# Mutating a minibinder against a BFN domain-containing protein

The target is a BFN domain-containing protein from Bacillota, possibly a single domain of it.

Target sequence: MIEMYVKNVVFFEEGGGFAVLLCDKNNKMVLPIFIGPLEAQSIALALEKQKLPRPLTHDLIVEIMQKFSISIQKAIITDIKDGTYYAELYLRDYNNVISVIDSRPSDAIALALRVNCPIYMAPKLIEFTYKYEELIPQ

Starting binder: ELIGFFKTAEEALEFAKELFGKEFSSLEELKKFLQEEAEKAEDAAYFAFVSDSGIFFWEVPLY

Folding the sequences together gives this model.
């Protein structure tokens, strides 16, 4: 597994689409993942550490998990099938039992940023990455 | 909801001026204002996010 961090959220005016950019720790490769507008907003809120007077969906999920002593151990971007990326959340409950839950990458990333858990990419996805210097302006 | 996307700080500050009726001299000043207003918002909050692709201006419903 390759550890990744959230570099940024980008917007493509022509298509009206959003992507989250995941980078490896050495800034060599970038995995762009297309996401929805609500998920882009949630990730941008977390990156800005913006406080709101009421919890949004991802904030509410974190609060529920905390109330029941559930922690996110890690998020993994696991696969791509027909242009769609897949992710898994590794959860630990009160009894230290590990559960693995399917998730959209956008949701897994939004939650990982809020709880500060590590994000990984499966090595099979390296062929879908771009060189850092090709996508990230200097 | 994304309500604005701007390539330059000047464009984002002009949009904010029209929306709030107030002059902002920098993105830092604008973001601080938006943060303070969000803490007391009832129906919607606004925030700005600076990205490599530009400046995002978001409206977040709170109901």

All structures and binding changes here come from computational predictions of the interface, and none is measured.

1. Problem: Binder Trp58, on the third strand, rests against target Phe18, Ala40 and Gln41. What does W58K do? Solution: The candidate ranks far worse, so the starting design remains the baseline. The prediction cannot place this binder reliably on the target. A flexible, charged lysine is probably a poor substitute for a broad ring on this largely nonpolar patch.

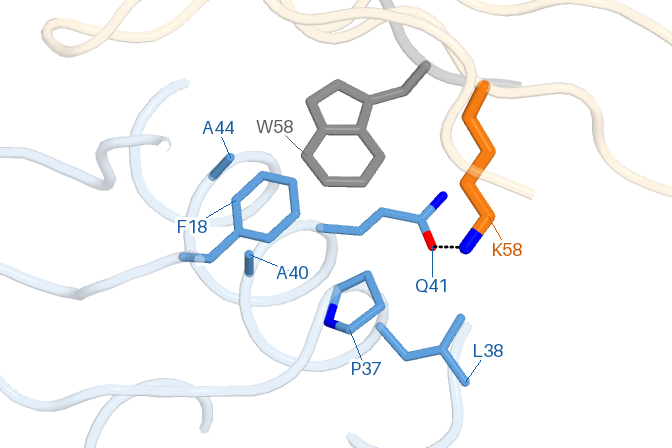
W58K near target Phe18, Ala40 and Gln41, with the old side chain gray, the new one orange and target residues blue. The close-ups each come from a single predicted structure, whose polar contacts are dashed; a bond that most other predictions lack is treated as absent in the text.

2. Problem: Binder Ser53, in a loop, touches target Val10 and hydrogen bonds to the backbone of target Phe11. How does S53N fare? Solution: It comes out ahead in the prediction and becomes the baseline. Asn53 keeps both interactions, while neighboring binder Asp52 now meets target Asn8 and hydrogen bonds to it. The longer polar side chain may settle the loop into a better position.

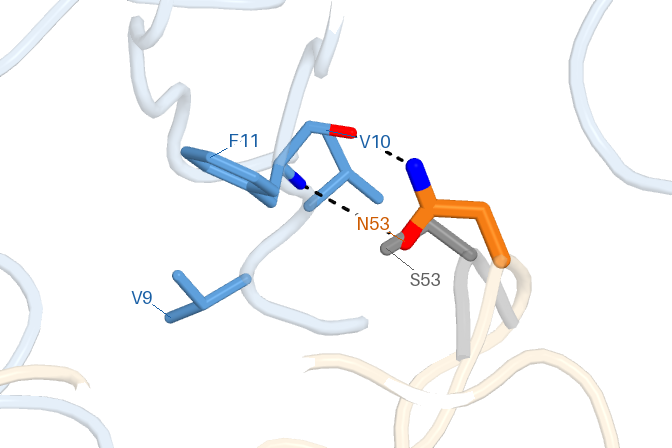
S53N beside target Val9, Val10 and Phe11.

3. Problem: Binder Asp52 hydrogen bonds to target Asn8, and binder Glu59, on the third strand, makes a backbone hydrogen bond with target Gln41. What follows from D52A with E59D? Solution: The pair is disfavored by the calculation and dropped. Both new residues only graze their partners, and both bonds disappear. Binder Ser51 picks up a bond to target Asn8, apparently too little compensation. Either mutation could be responsible.

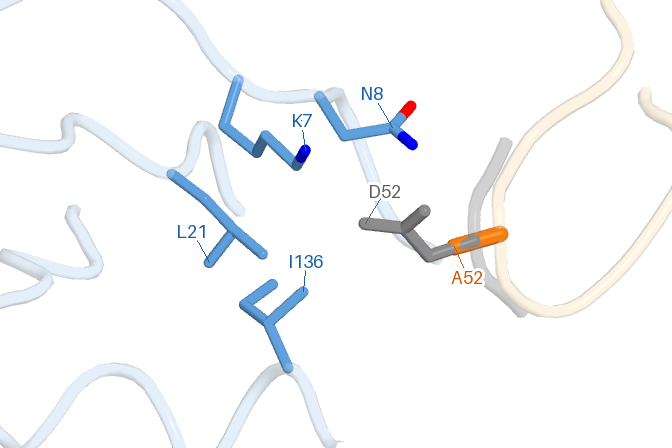
D52A near target Lys7, Asn8, Leu21 and Ile136.

4. Problem: Binder Val50, on the second strand, hardly reaches target Asn8 and Glu48, while binder Phe56, on the third, covers target Val9, Val10, Phe11 and Phe18. How do V50D and F56M rank together? Solution: They rank better, and both enter the baseline. Met56 covers the same hydrophobic residues, Asp50 makes a backbone hydrogen bond with target Asn8, and binder Asp52 gains a salt bridge to target Lys7. Added polar contacts with the patch still covered may explain the gain, though neither mutation is tested alone.

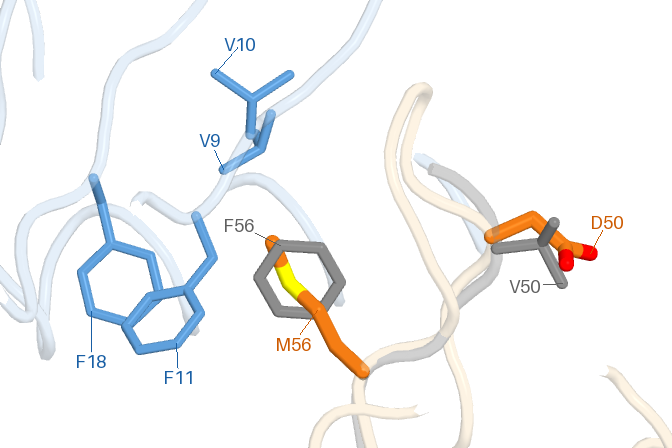
F56M and V50D, with target Val9, Val10, Phe11 and Phe18.

5. Problem: Binder Phe49, on the second strand, lies against target Asn8, Val9, Ala44, Leu47 and Glu48, and binder Asp52 pairs with target Lys7 and Asn8. What is the effect of F49H with D52W? Solution: The predicted effect is positive, and both are carried forward. His49 hydrogen bonds to target Asn8 and Glu48 while staying against Ala44 and Leu47. Trp52 exchanges the aspartate's polar contacts for target Val10, Leu21, Ile136 and Pro137. Histidine plausibly suits a site of mixed polarity, but this candidate cannot divide the credit.

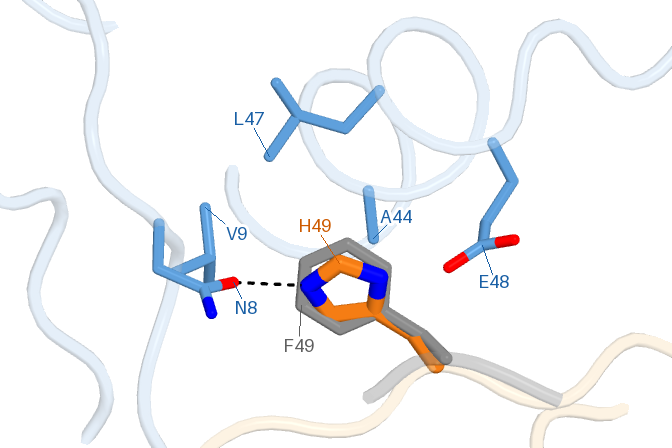
F49H among target Asn8, Val9, Ala44, Leu47 and Glu48.

6. Problem: Binder Val60, on the third strand, contacts target Gln41 and Leu56. Where does V60F land? Solution: It comes out behind in the prediction, and valine stays. Phe60 additionally reaches target Leu45 and Leu52, but binder Glu59 loses its backbone bond with target Gln41. The larger side chain may shift the strand, so touching more residues need not mean fitting better.

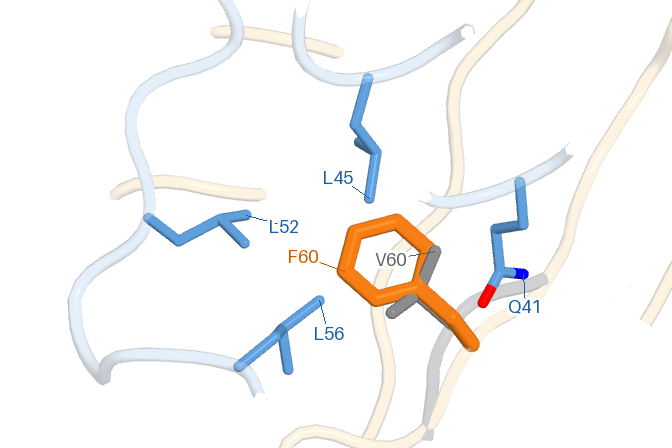
V60F with target Gln41, Leu45, Leu52 and Leu56.

7. Problem: Binder Glu1, on the first strand, skims target Gln41. Binder Asp50 makes its backbone bond with target Asn8 but sits near the like charge of target Glu48. What happens with E1Q and D50P? Solution: The candidate ranks worse and is set aside. Gln1 remains peripheral, while Pro50 removes the charge conflict along with the hydrogen bond. Proline lacks a backbone NH and often distorts strands, making it the likelier cause, although its effect is not isolated.

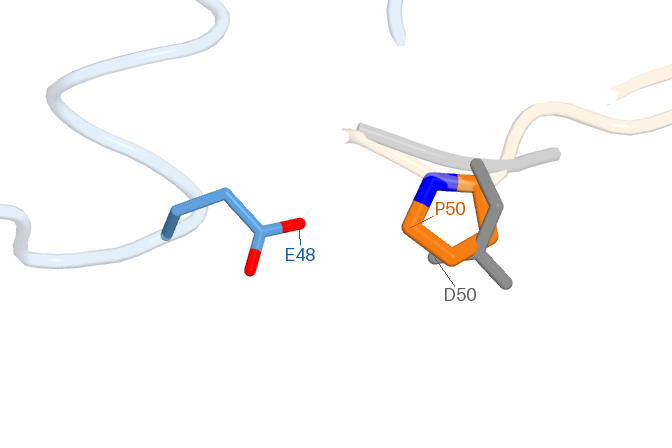
D50P beside target Glu48.

8. Problem: Binder Glu39, on the second helix, leans on target Lys51. How does E39H compare with the baseline? Solution: The prediction is essentially unchanged, and Glu39 stays. His39 only brushes target Pro53, and nearby contacts with target Glu48 and Gln50 rearrange. The contact with target Lys51 seems to contribute little.

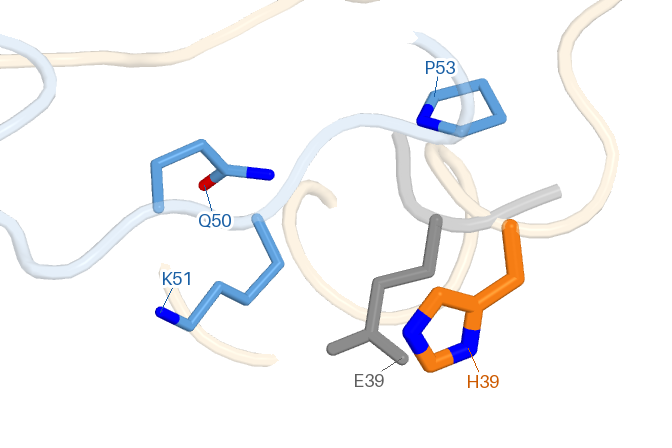
E39H near target Gln50, Lys51 and Pro53.

9. Problem: Binder Trp58 still spans target Phe18, Ala40 and Gln41. What does the calculation make of W58V? Solution: The mutation is disfavored and is not kept. Of those target residues, Val58 reaches only Gln41. Hydrophobic character alone seems insufficient when the side chain is too short to cover the patch.

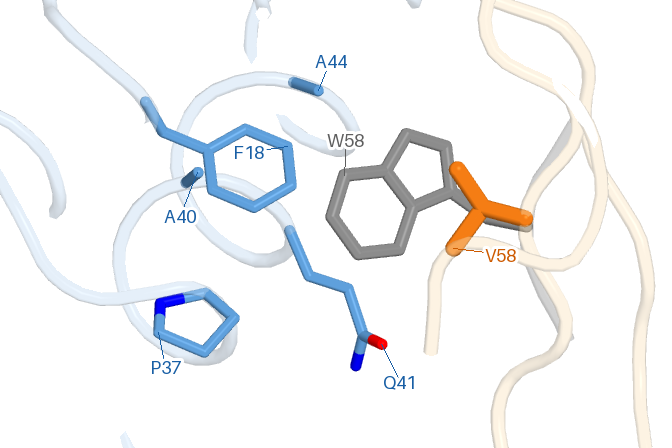
W58V facing target Phe18, Ala40 and Gln41.

10. Problem: Binder Phe5, on the first strand, touches target Phe11 and Glu13, and binder Val60 touches target Gln41 and Leu56. How do F5V and V60I fare? Solution: Their predicted effect is negative, so the baseline holds. Val5 keeps only target Phe11. Ile60 leaves target Gln41 for Leu45 and Leu52 while retaining Leu56, and binder Glu59 loses its backbone bond. The shift resembles that of V60F, but the missing ring at position 5 could matter as much.

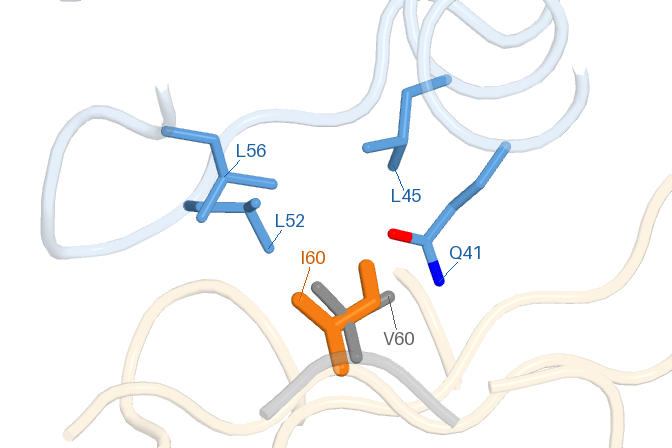
V60I with target Gln41, Leu45, Leu52 and Leu56.

11. Problem: What happens when W58A replaces the binder ring lying on target Phe18, Ala40 and Gln41 with a methyl group? Solution: The candidate comes out far behind in the prediction and is discarded. Ala58 touches only target Gln41. Elsewhere, binder Leu2 loses target Phe11, and binder Asp50 loses its bond with target Asn8. Binder Phe5 and Met56 pick up contacts on the vacated patch, suggesting that the gap disturbs the wider interface.

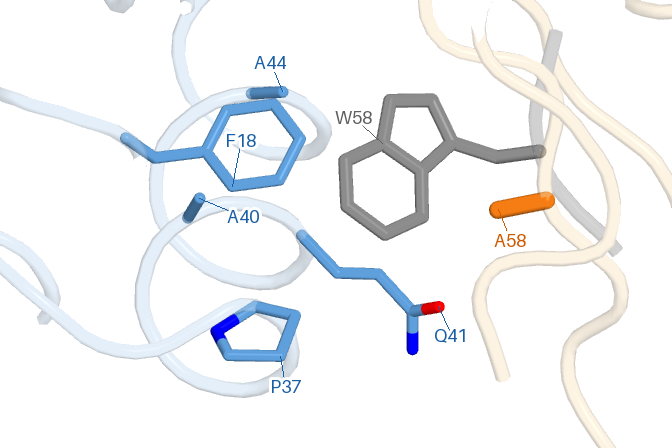
W58A facing target Phe18, Ala40 and Gln41.

12. Problem: With binder Trp58 on the same target trio of Phe18, Ala40 and Gln41, how does W58F rank? Solution: It ranks about level, and tryptophan remains in the baseline. Phe58 loses target Ala40 but holds Phe18 and Gln41. Given the lysine, valine and alanine results, an aromatic ring reaching target Phe18 appears to be what matters. The backbone bond of binder Glu59 also disappears here, so its loss alone probably does not explain the position 60 results.

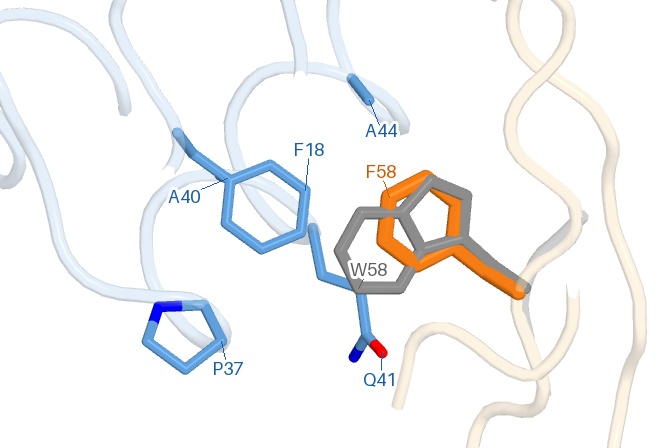
W58F facing target Phe18, Ala40 and Gln41.

13. Problem: In its loop, binder Trp52 contacts target Val10, Leu21, Ile136 and Pro137, while binder Trp58 covers target Phe18, Ala40 and Gln41. What comes of W52E with W58F? Solution: The calculation shows no clear preference, and neither is adopted. Glu52 touches only target Pro137, and Phe58 behaves as it does alone. The contacts do not explain why shedding so much packing costs so little.

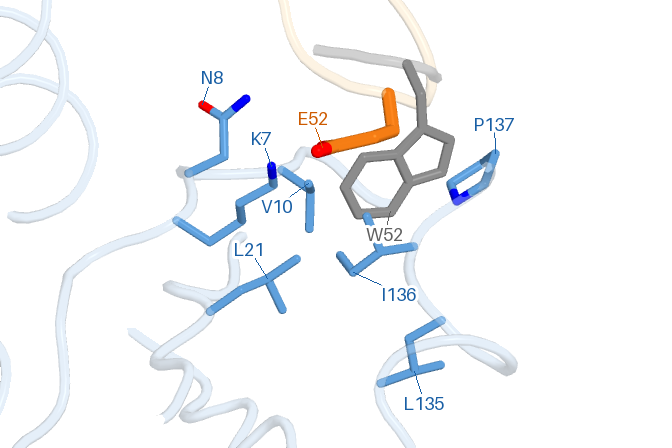
W52E near target Val10, Leu21, Ile136 and Pro137.

14. Problem: Binder Phe47, on the second strand, sits against the target helix at Gln41, Ala44 and Leu45. What does F47L do? Solution: The predicted effect is about neutral, leaving the baseline in place. Leu47 keeps target Ala44 and Leu45 and trades Gln41 for Glu48. A sizable aliphatic side chain seems to serve this surface as well as a ring.

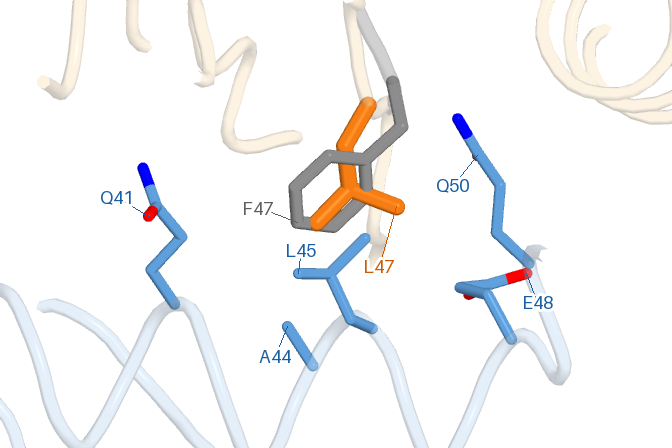
F47L against target Gln41, Ala44, Leu45 and Glu48.

15. Problem: Binder Trp52 lies on target Val10, Leu21, Ile136 and Pro137, and binder Asn53 bonds to the backbone of target Phe11. Where do W52V and N53W place the candidate? Solution: It comes out roughly even in the prediction and is not carried forward. Val52 touches target Asn8, Val10 and Pro137. Trp53 gives up the hydrogen bond and rests on target Val10 and Phe12, while binder Ser51 regains a bond to the backbone of target Val9. Gains and losses may cancel.

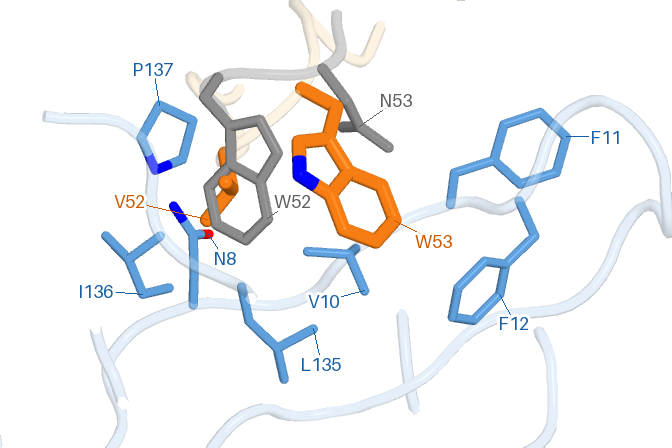
W52V and N53W with target Asn8, Val10, Phe11, Phe12 and Pro137.

16. Problem: Binder Trp52 again starts on target Val10, Leu21, Ile136 and Pro137. How does W52E fare by itself? Solution: It ranks about the same, so the baseline stands. Glu52 retains only target Pro137, and binder Asn53 regains contact with target Val10. The tryptophan therefore seems dispensable. This hints that F49H drives the gain in candidate 5, although that mutation is never tested alone.

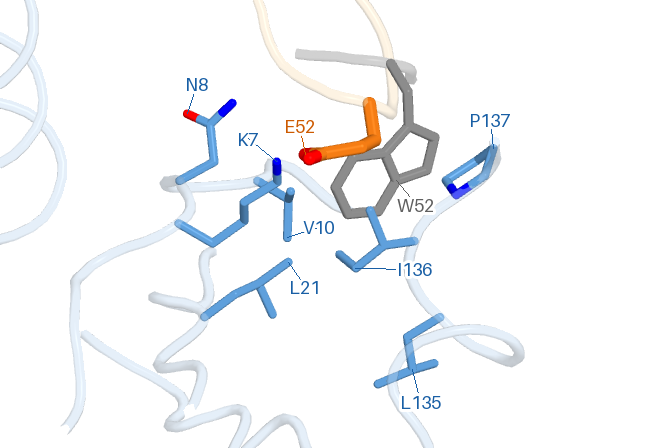
W52E near target Lys7, Val10, Leu21, Ile136 and Pro137.

The best design overall is candidate 5, which carries F49H, V50D, D52W, S53N and F56M. It ranks far better than the start, and its interface is predicted with confidence.

Final binder: ELIGFFKTAEEALEFAKELFGKEFSSLEELKKFLQEEAEKAEDAAYFAHDSWNGIMFWEVPLY

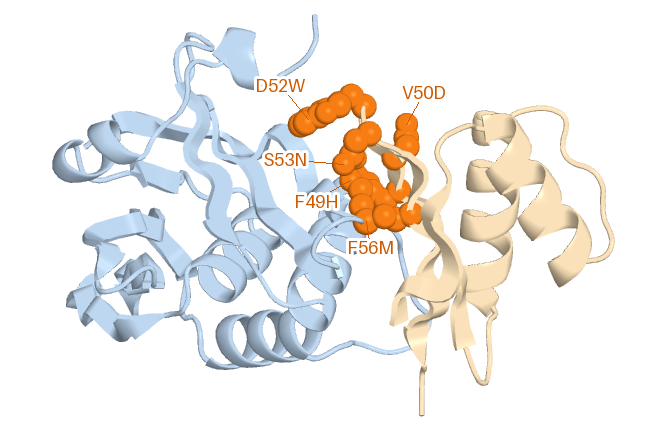
The whole final complex, with the target pale blue, the binder pale orange and side chains that differ from the start as orange spheres.

The predictions most clearly favor an aromatic residue, tryptophan or phenylalanine, at binder position 58, against target Phe18. Around it, the best design uses hydrophobic side chains: methionine at 56 over target Val9, Phe11 and Phe18, a compact valine at 60, and phenylalanine at 47, where leucine does about as well.

Near target Asn8 and the Phe11 backbone, the predictions favor hydrogen bonding. Binder Asn53 helps on its own, while His49 and Asp50 each belong to a favored pair of mutations. Binder position 52 accepts tryptophan or glutamate, and position 39 glutamate or histidine.

The calculation disfavors a small residue or lysine at binder position 58 and a bulky ring at 60. Proline at 50 is also best avoided, as are the combinations D52A with E59D and F5V with V60I, though that evidence comes only from paired mutations.